Q: What surface does this minibinder cover on its target, an Archease domain-containing protein from an Elusimicrobiota bacterium?

Target: MPFERIDSSGDAGIRAWGPDAHAAFSALGDGFYSLLTDASLVSPAGGLSLAVKAPTLESLAVKFLNELIHRAEEERFLGASCDARYSFSGGEHRLSVVILGEKFSSKKHTRGLMPKSATYHDLFAGPAGAGWEIRVILDA

Starting binder: MSEEKKEKIKDLIHKLGIKVIYRKPDDDVEALKFGSVKDDNGNHESFKELLKFLKEEDISYDEFFEILKELAQ

Folding the sequences together gives this model.
């Protein structure tokens, strides 16, 4: 899996990577849901289609994760898989994301972390080596 | 995207029993929630089939988003 949990001074975070921006952002979403639950128990019974824009790669990552946090908090949505498409045009960074998943059920799913927000602390998003990497620390 | 292709996607969404809800939390974020009206357990193959169809018809996620937005209105 092209993501891993990281920790910074007691805060949880995600390091995600891939051969391109599409893969790195997809992995970031997958990594996020892996903190919330055992994603192998989540069925693709429904989904989310997201459009996100931002003036920087860093703010794009933060806005993306904050929307996922909001859907988890307000609708108890858990993602099984994320497929993100990144683009840049007209000075704007954009994500179009499809996430398949379902509403949390205590009879089916495990409980993990429930982050309150994504932070800009030690944030990285962009080309790294031969691919792309994103690192985000979460306020849990 | 052609009107014929758009109608094919809308027909598939209806056949799959998919309901769509639109949310716009701020100027930079729009979200469309979709799920089965029939509440079919284990029907995950239907949603993966939808994504496979989008790829086969060369429909971008931006185009898919706009189609879902029309259905939510």
């Amino acid at each position: 899996m092209p993501f891993e949990r990281i920790d910074s001074s007691g805060d949880a975070g995600i390091r995600a990577w891939g051969p391109d921006a599409h893969a790195a952002f997809s992995a970031l979403g997958d990594g996020f849901y892996s903190l919330l639950t055992d994603a192998s128990l989540v069925s693709p019974a429904g989904g989310l289609s997201l459009a996100v824009k931002a003036p920087t790669l860093e703010s794009l990552a933060v806005k993306f994760l904050n929307e996922l946090i909001h859907r988890a908090e307000e609708e108890r949505f858990l993602g099984a898989s994320c497929d993100a498409r990144y683009s840049f045009s007209g000075g704007e960074h954009r994500l179009s994301v499809v996430i398949l998943g379902e509403k949390f059920s205590s009879k089916k799913h495990t409980r993990g972390l429930m982050p309150k927000s994504a932070t800009y602390h030690d944030l990285f998003a962009g080309p790294a080596g031969a691919g792309w990497e994103i690192r985000v620390i979460l306020d849990a | 995207m052609s009107e014929e292709k758009k109608e094919k996607i809308k027909d598939l969404i209806h056949k799959l029993g998919i309901k769509v809800i639109y949310r716009k939390p701020d100027d930079d974020v729009e979200a469309l929630k979709f799920g089965s009206v029939k509440d079919d357990n284990g029907n995950h193959e239907s949603f993966k089939e939808l994504l496979k169809f989008l790829k086969e018809e060369d429909i971008s996620y931006d185009e898919f988003f706009e189609i879902l937005k029309e259905l939510a209105q």

A: It covers the edge and face of a sheet, plus part of a neighbouring helix. The binder's second strand pairs with the target strand running from Ala45 to Lys53, while its second and third helices lie against the sheet. All structures and binding changes here are computational predictions, not observations.

Q: What happens when the binder's Leu68 goes to Ile?

A: Predicted binding is weaker than at the start. Leu68, in the third helix, grazes target Ser49, while Ile makes no lasting contact. Binder Phe34 and Phe64 also lose target Leu100 and Val98, respectively, so branching near the backbone may disturb nearby packing.

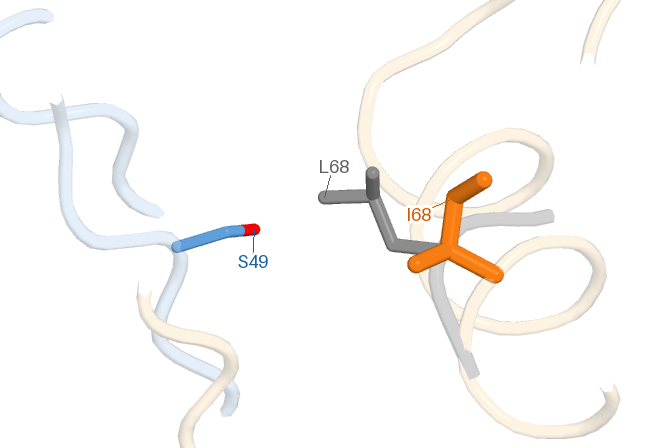
Leu68 to Ile near target Ser49, with the old side chain gray, the new one orange and target residues blue. Here and below, any dashes link polar atoms that lie close in one sampled model; the description keeps to bonds found in a majority of the models.

Q: And Ala31 to Val with Asn43 to Ser?

A: The modelled interaction gets stronger, making this the best design so far. On the pairing strand, Val31 rests against target Leu50 and Glu67, which the smaller Ala only brushes. In the second helix, the binder's Ser43 meets target Ala45, where Asn has no lasting contact. Either mutation, or both, could be responsible.

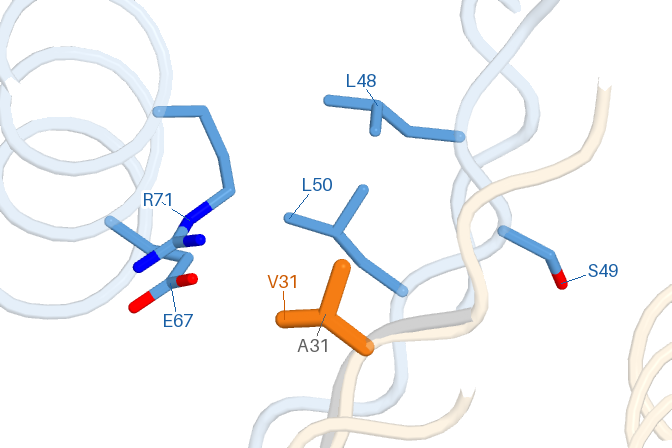
Ala31 to Val among target Leu48, Ser49, Leu50, Glu67 and Arg71.

Q: Building on that, what about Leu68 to Arg?

A: Computed binding goes down sharply. Arg finds no steady target partner, and neighbouring contacts rearrange, with binder His44 leaving target Pro44 and Phe34 leaving Leu100. Like Ile, it may fit the surrounding packing less well than Leu.

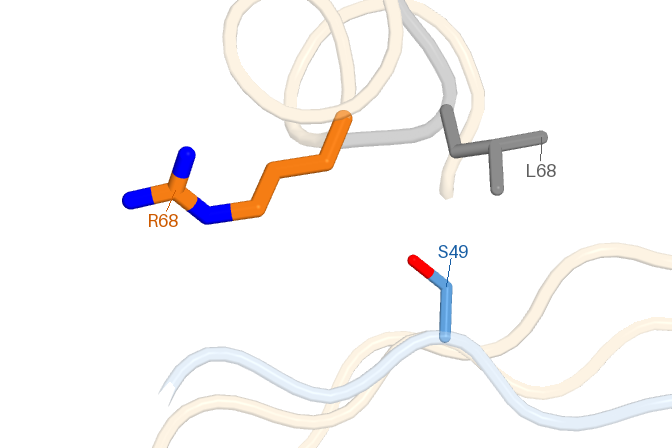
Leu68 to Arg near target Ser49.

Q: How do Phe47 to His and Leu51 to Asp fare together?

A: The design is inferior by the score. In the second helix, His47 hydrogen-bonds to the backbone of target Pro44 and stays against Ala45, but Asp51 gives up leucine's contact with target Leu100. A charge probably suits that greasy patch poorly, though the two effects cannot be separated.

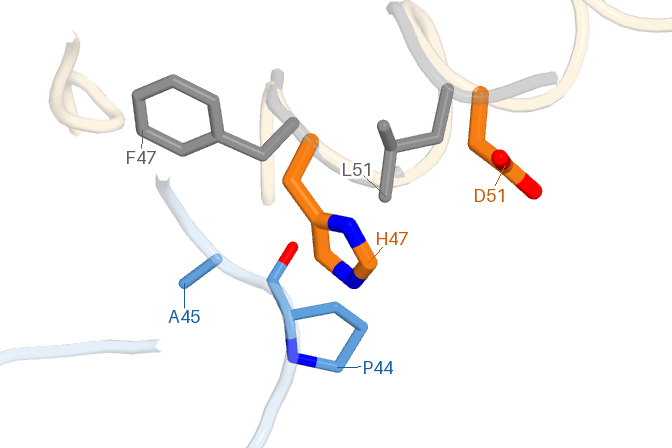
Phe47 to His and Leu51 to Asp near target Pro44 and Ala45, with the old binder overlaid on the new pose.

Q: What about Phe34 to Tyr with Phe47 to Asp?

A: Predicted binding is much weaker. Tyr34 keeps the strand's backbone bond to target Gly47 and adds a hydrogen bond to Ser49, but loses Gly46 and Leu100. Asp47 trades packing against target Ala45 and Gly46 for a bond to the Gly46 backbone. The new polar bonds apparently do not repay the lost nonpolar contact.

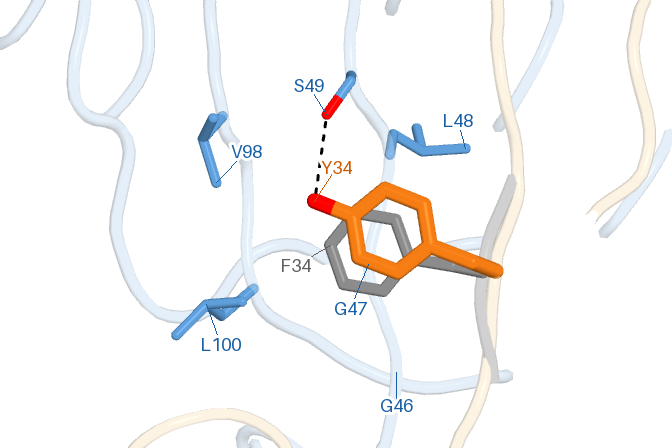
Phe34 to Tyr beside target Gly46 through Ser49, Val98 and Leu100.

Q: And His44 to Arg?

A: Computed binding is essentially unchanged, so His stays. This second-helix residue touches target Ser43 and Pro44, while Arg keeps only Pro44, which seems to be enough.

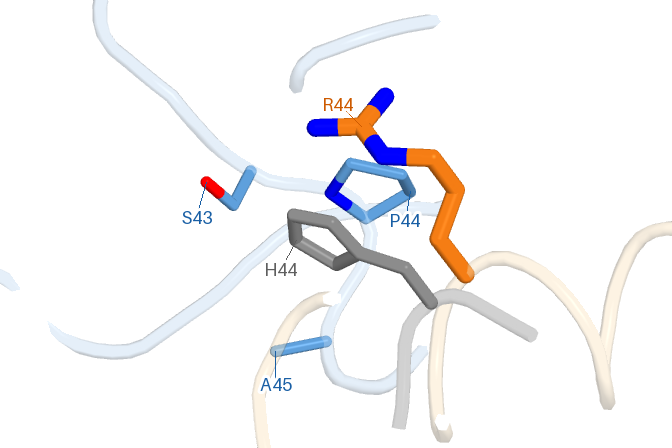
His44 to Arg beside target Ser43, Pro44 and Ala45.

Q: What comes of Glu30 to Met with Lys33 to Asn?

A: The pair is predicted to impair binding greatly. Met30 preserves the strand's backbone bond to target Ala51. Asn33 still touches target Leu48, but replaces lysine's salt bridge to Glu75 with a neutral hydrogen bond. Losing that charge pair may matter, although Met30 could also be responsible.

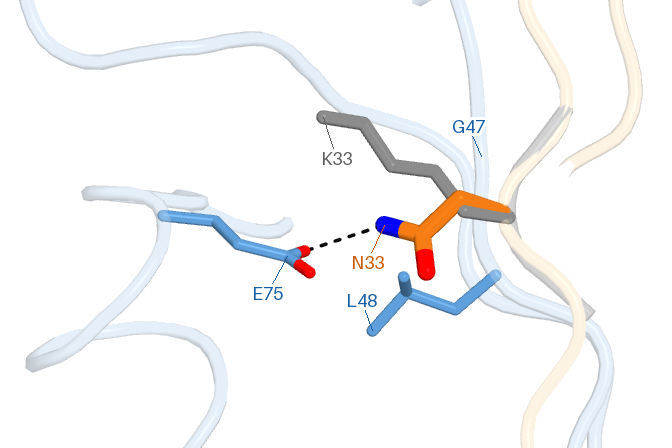
Lys33 to Asn near target Gly47, Leu48 and Glu75.

Q: How about Asp40 to Glu?

A: Predicted binding is stronger, and this becomes the best design so far. Asp40, in the second helix, sits near the like-charged target Glu102 with no compensating contact. Glu remains near it, but its extra methylene apparently gives the reach for a salt bridge with target Lys108 and a hydrogen bond to target Ser43.

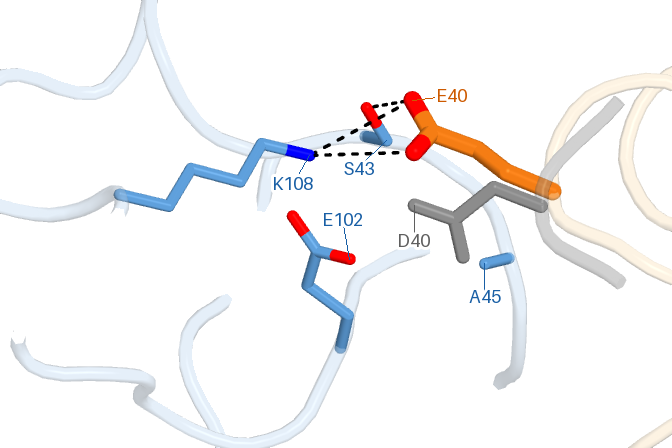
Asp40 to Glu among target Ser43, Ala45, Glu102 and Lys108.

Q: With Glu40 in place, what does Tyr61 to Met do?

A: The modelled interaction gets much weaker. From the third helix, Tyr61 lies across target Asp83, Arg85 and Val98 and hydrogen-bonds to Asp83. Met touches all three and more, but cannot supply that bond, and binder Glu40 loses its new partners too. The ring and its hydroxyl seem to matter more than broad contact.

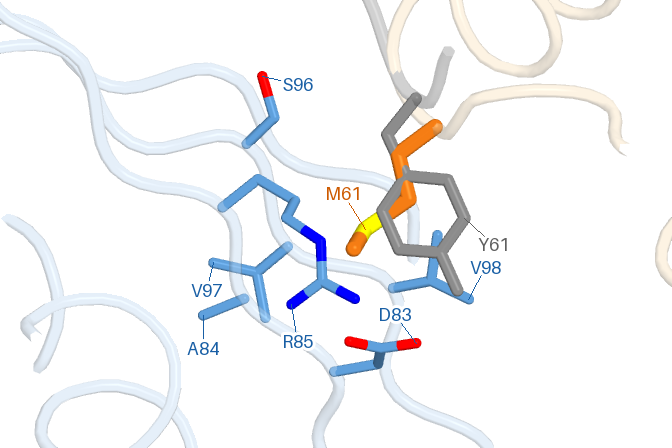
Tyr61 to Met against target Asp83 through Arg85 and Ser96 through Val98.

Q: And Glu30 to Tyr?

A: Computed binding drops a long way. The backbone bond to target Ala51 survives, but binder Arg23 loses its salt bridge to target Glu75, and Phe65 loses target Leu50. The effect may be indirect.

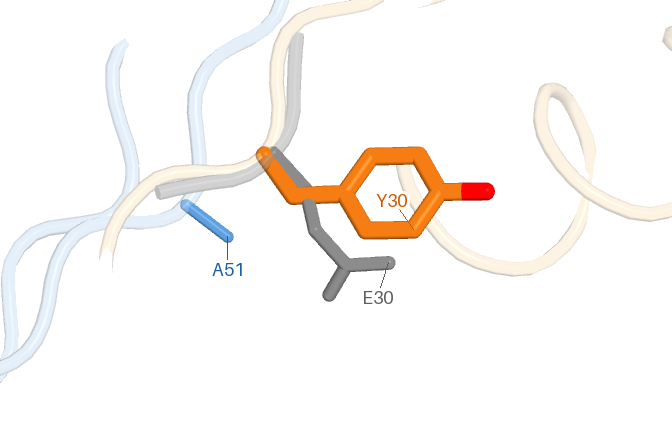
Glu30 to Tyr beside target Ala51.

Q: What about Glu30 to Asn?

A: This design is far inferior by the score. Again the bond to target Ala51 holds and binder Phe65 leaves target Leu50. Position 30's own contacts do not explain the drop.

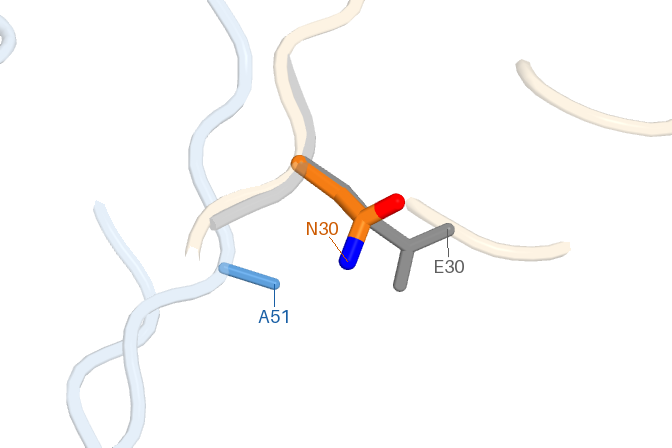
Glu30 to Asn beside target Ala51.

Q: What does Leu68 to Ile do in the best design so far?

A: Here predicted binding is much weaker. Only the faint touch on target Ser49 disappears, too little to explain it. Leu68 may instead support the binder's own fold.

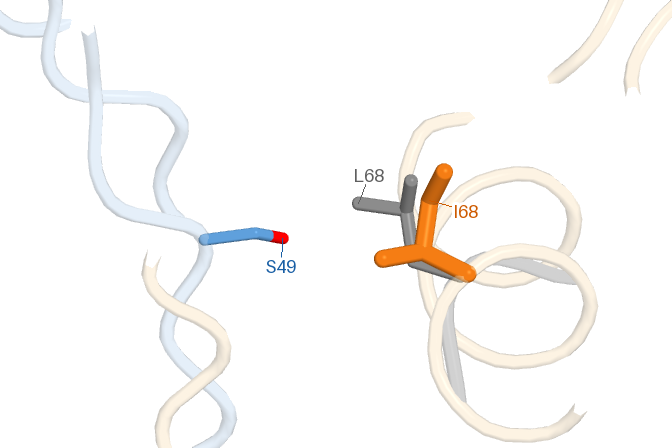
Leu68 to Ile near target Ser49.

Q: And the binder's Ser43 to Ile with Phe65 to Asp?

A: Computed binding goes down steeply. Ile43 still meets target Ala45. In the third helix, Phe65 covers target Ser49, Leu50 and Ala51, whereas Asp only hydrogen-bonds to Ser49. Binder Glu40 also loses target Ser43. Removing the ring is a plausible cause, but neither mutation is isolated.

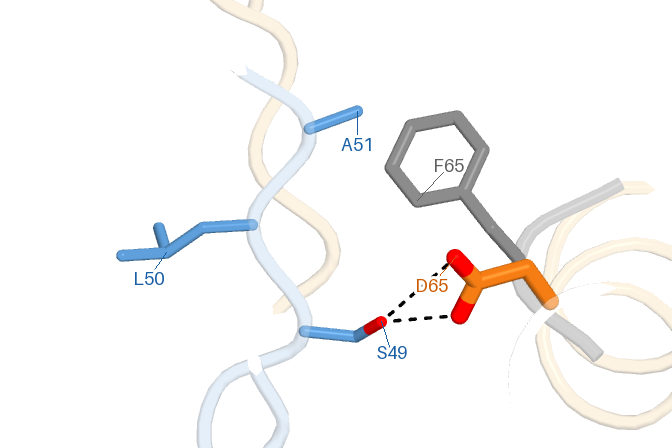
Phe65 to Asp beside target Ser49, Leu50 and Ala51.

Q: How do Glu30 to Leu and Glu40 to Arg fare?

A: Together they are predicted to impair binding severely. Leu30 keeps the backbone bond to target Ala51. Arg40 loses target Ser43 and Lys108, whose positive charge it now shares, and gains no steady partner. Since other replacements of Glu30 are costly alone, the charge reversal need not be the whole cause.

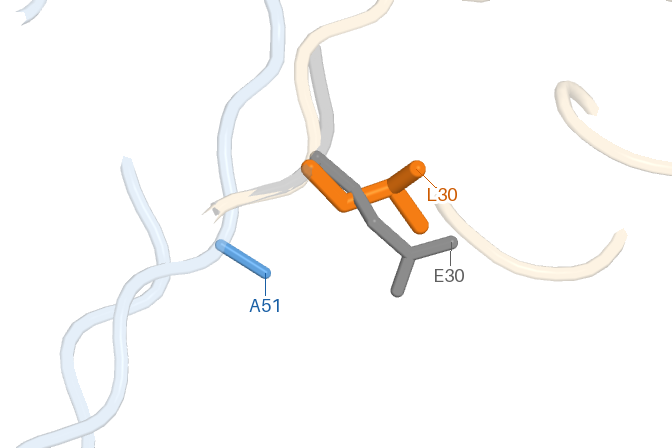
Glu30 to Leu beside target Ala51.

Q: What about Asp28 to Asn?

A: The modelled interaction gets weaker. This loop residue keeps its backbone bond to target Lys53 and still touches Lys53 and Lys63, but the neutral amide cannot form the salt bridge to Lys63. Binder Glu40's bonds vanish too, so the cost may not be purely local.

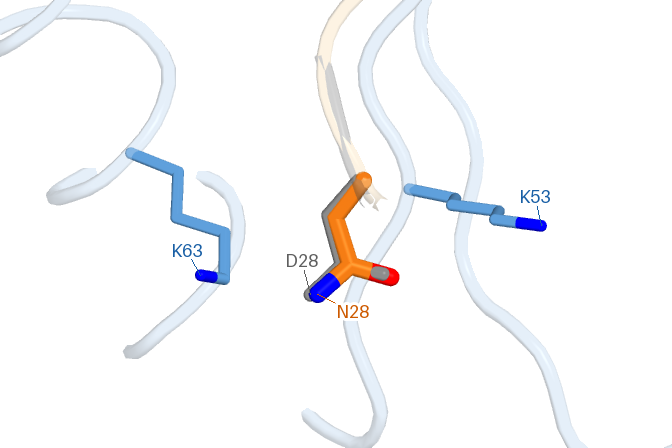
Asp28 to Asn near target Lys53 and Lys63.

Q: And Phe47 to Met?

A: It is superior by the score and becomes the best design so far. Met lies against target Ala45 and Gly46 just as Phe does, while binder Val29 loses target Val52. These contacts do not explain the gain, though a flexible nonpolar chain might settle better against such small residues.

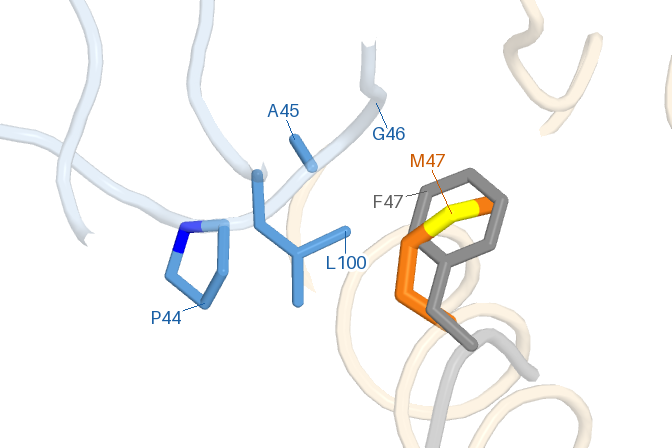
Phe47 to Met near target Pro44, Ala45, Gly46 and Leu100.

Q: From there, what does Phe64 to Ala do?

A: Predicted binding is far weaker. Phe64 reaches from the third helix to target Val98, which Ala is too short to do. Binder Val31 also loses target Leu50, and Glu40 loses target Ser43, suggesting wider loosening.

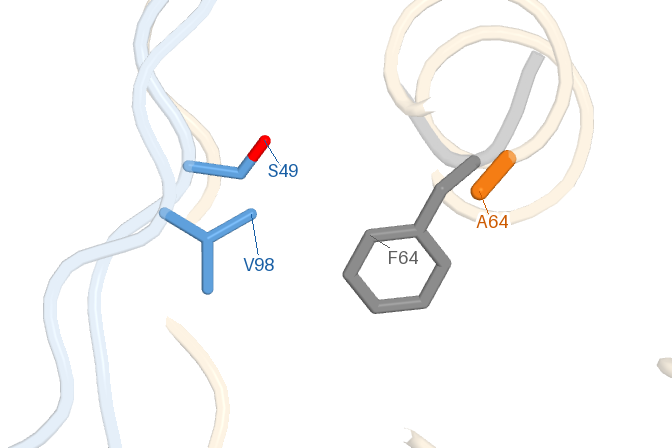
Phe64 to Ala near target Ser49 and Val98.

Q: Which design comes out best overall?

A: The one combining Ala31 to Val, Asp40 to Glu, Asn43 to Ser and Phe47 to Met. Its predicted binding is much stronger than the starting binder's, and its interface is modelled with confidence.

Final binder: MSEEKKEKIKDLIHKLGIKVIYRKPDDDVEVLKFGSVKDENGSHESMKELLKFLKEEDISYDEFFEILKELAQ

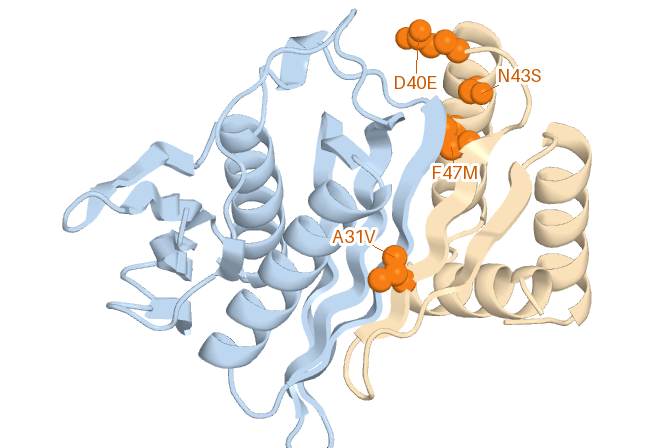
The final complex, with the target pale blue, the binder pale orange and the mutated side chains as orange spheres.

Q: What does this target want from a binder?

A: The predictions favor a strand paired with the target's exposed edge, with backbone bonds from binder positions 28, 30, 32 and 34 to target Lys53, Ala51, Ser49 and Gly47. Around it they favor nonpolar side chains: the binder's Phe34, Leu51, Phe64 and Phe65 on the sheet, Met47 against target Ala45 and Gly46, and Tyr61 with its hydroxyl available for target Asp83. Val31 and a small Ser43 are favored as a pair.

At the rim, the favored charges are complementary: binder Asp28 for target Lys63, Glu40 for Lys108 and, less certainly, Lys33 for Glu75. Binder position 44 accepts His or Arg.

The predictions argue against putting Asp into the nonpolar patches, shrinking Phe64, or replacing the binder's Glu30 and Leu68, which matter more than their target contacts suggest.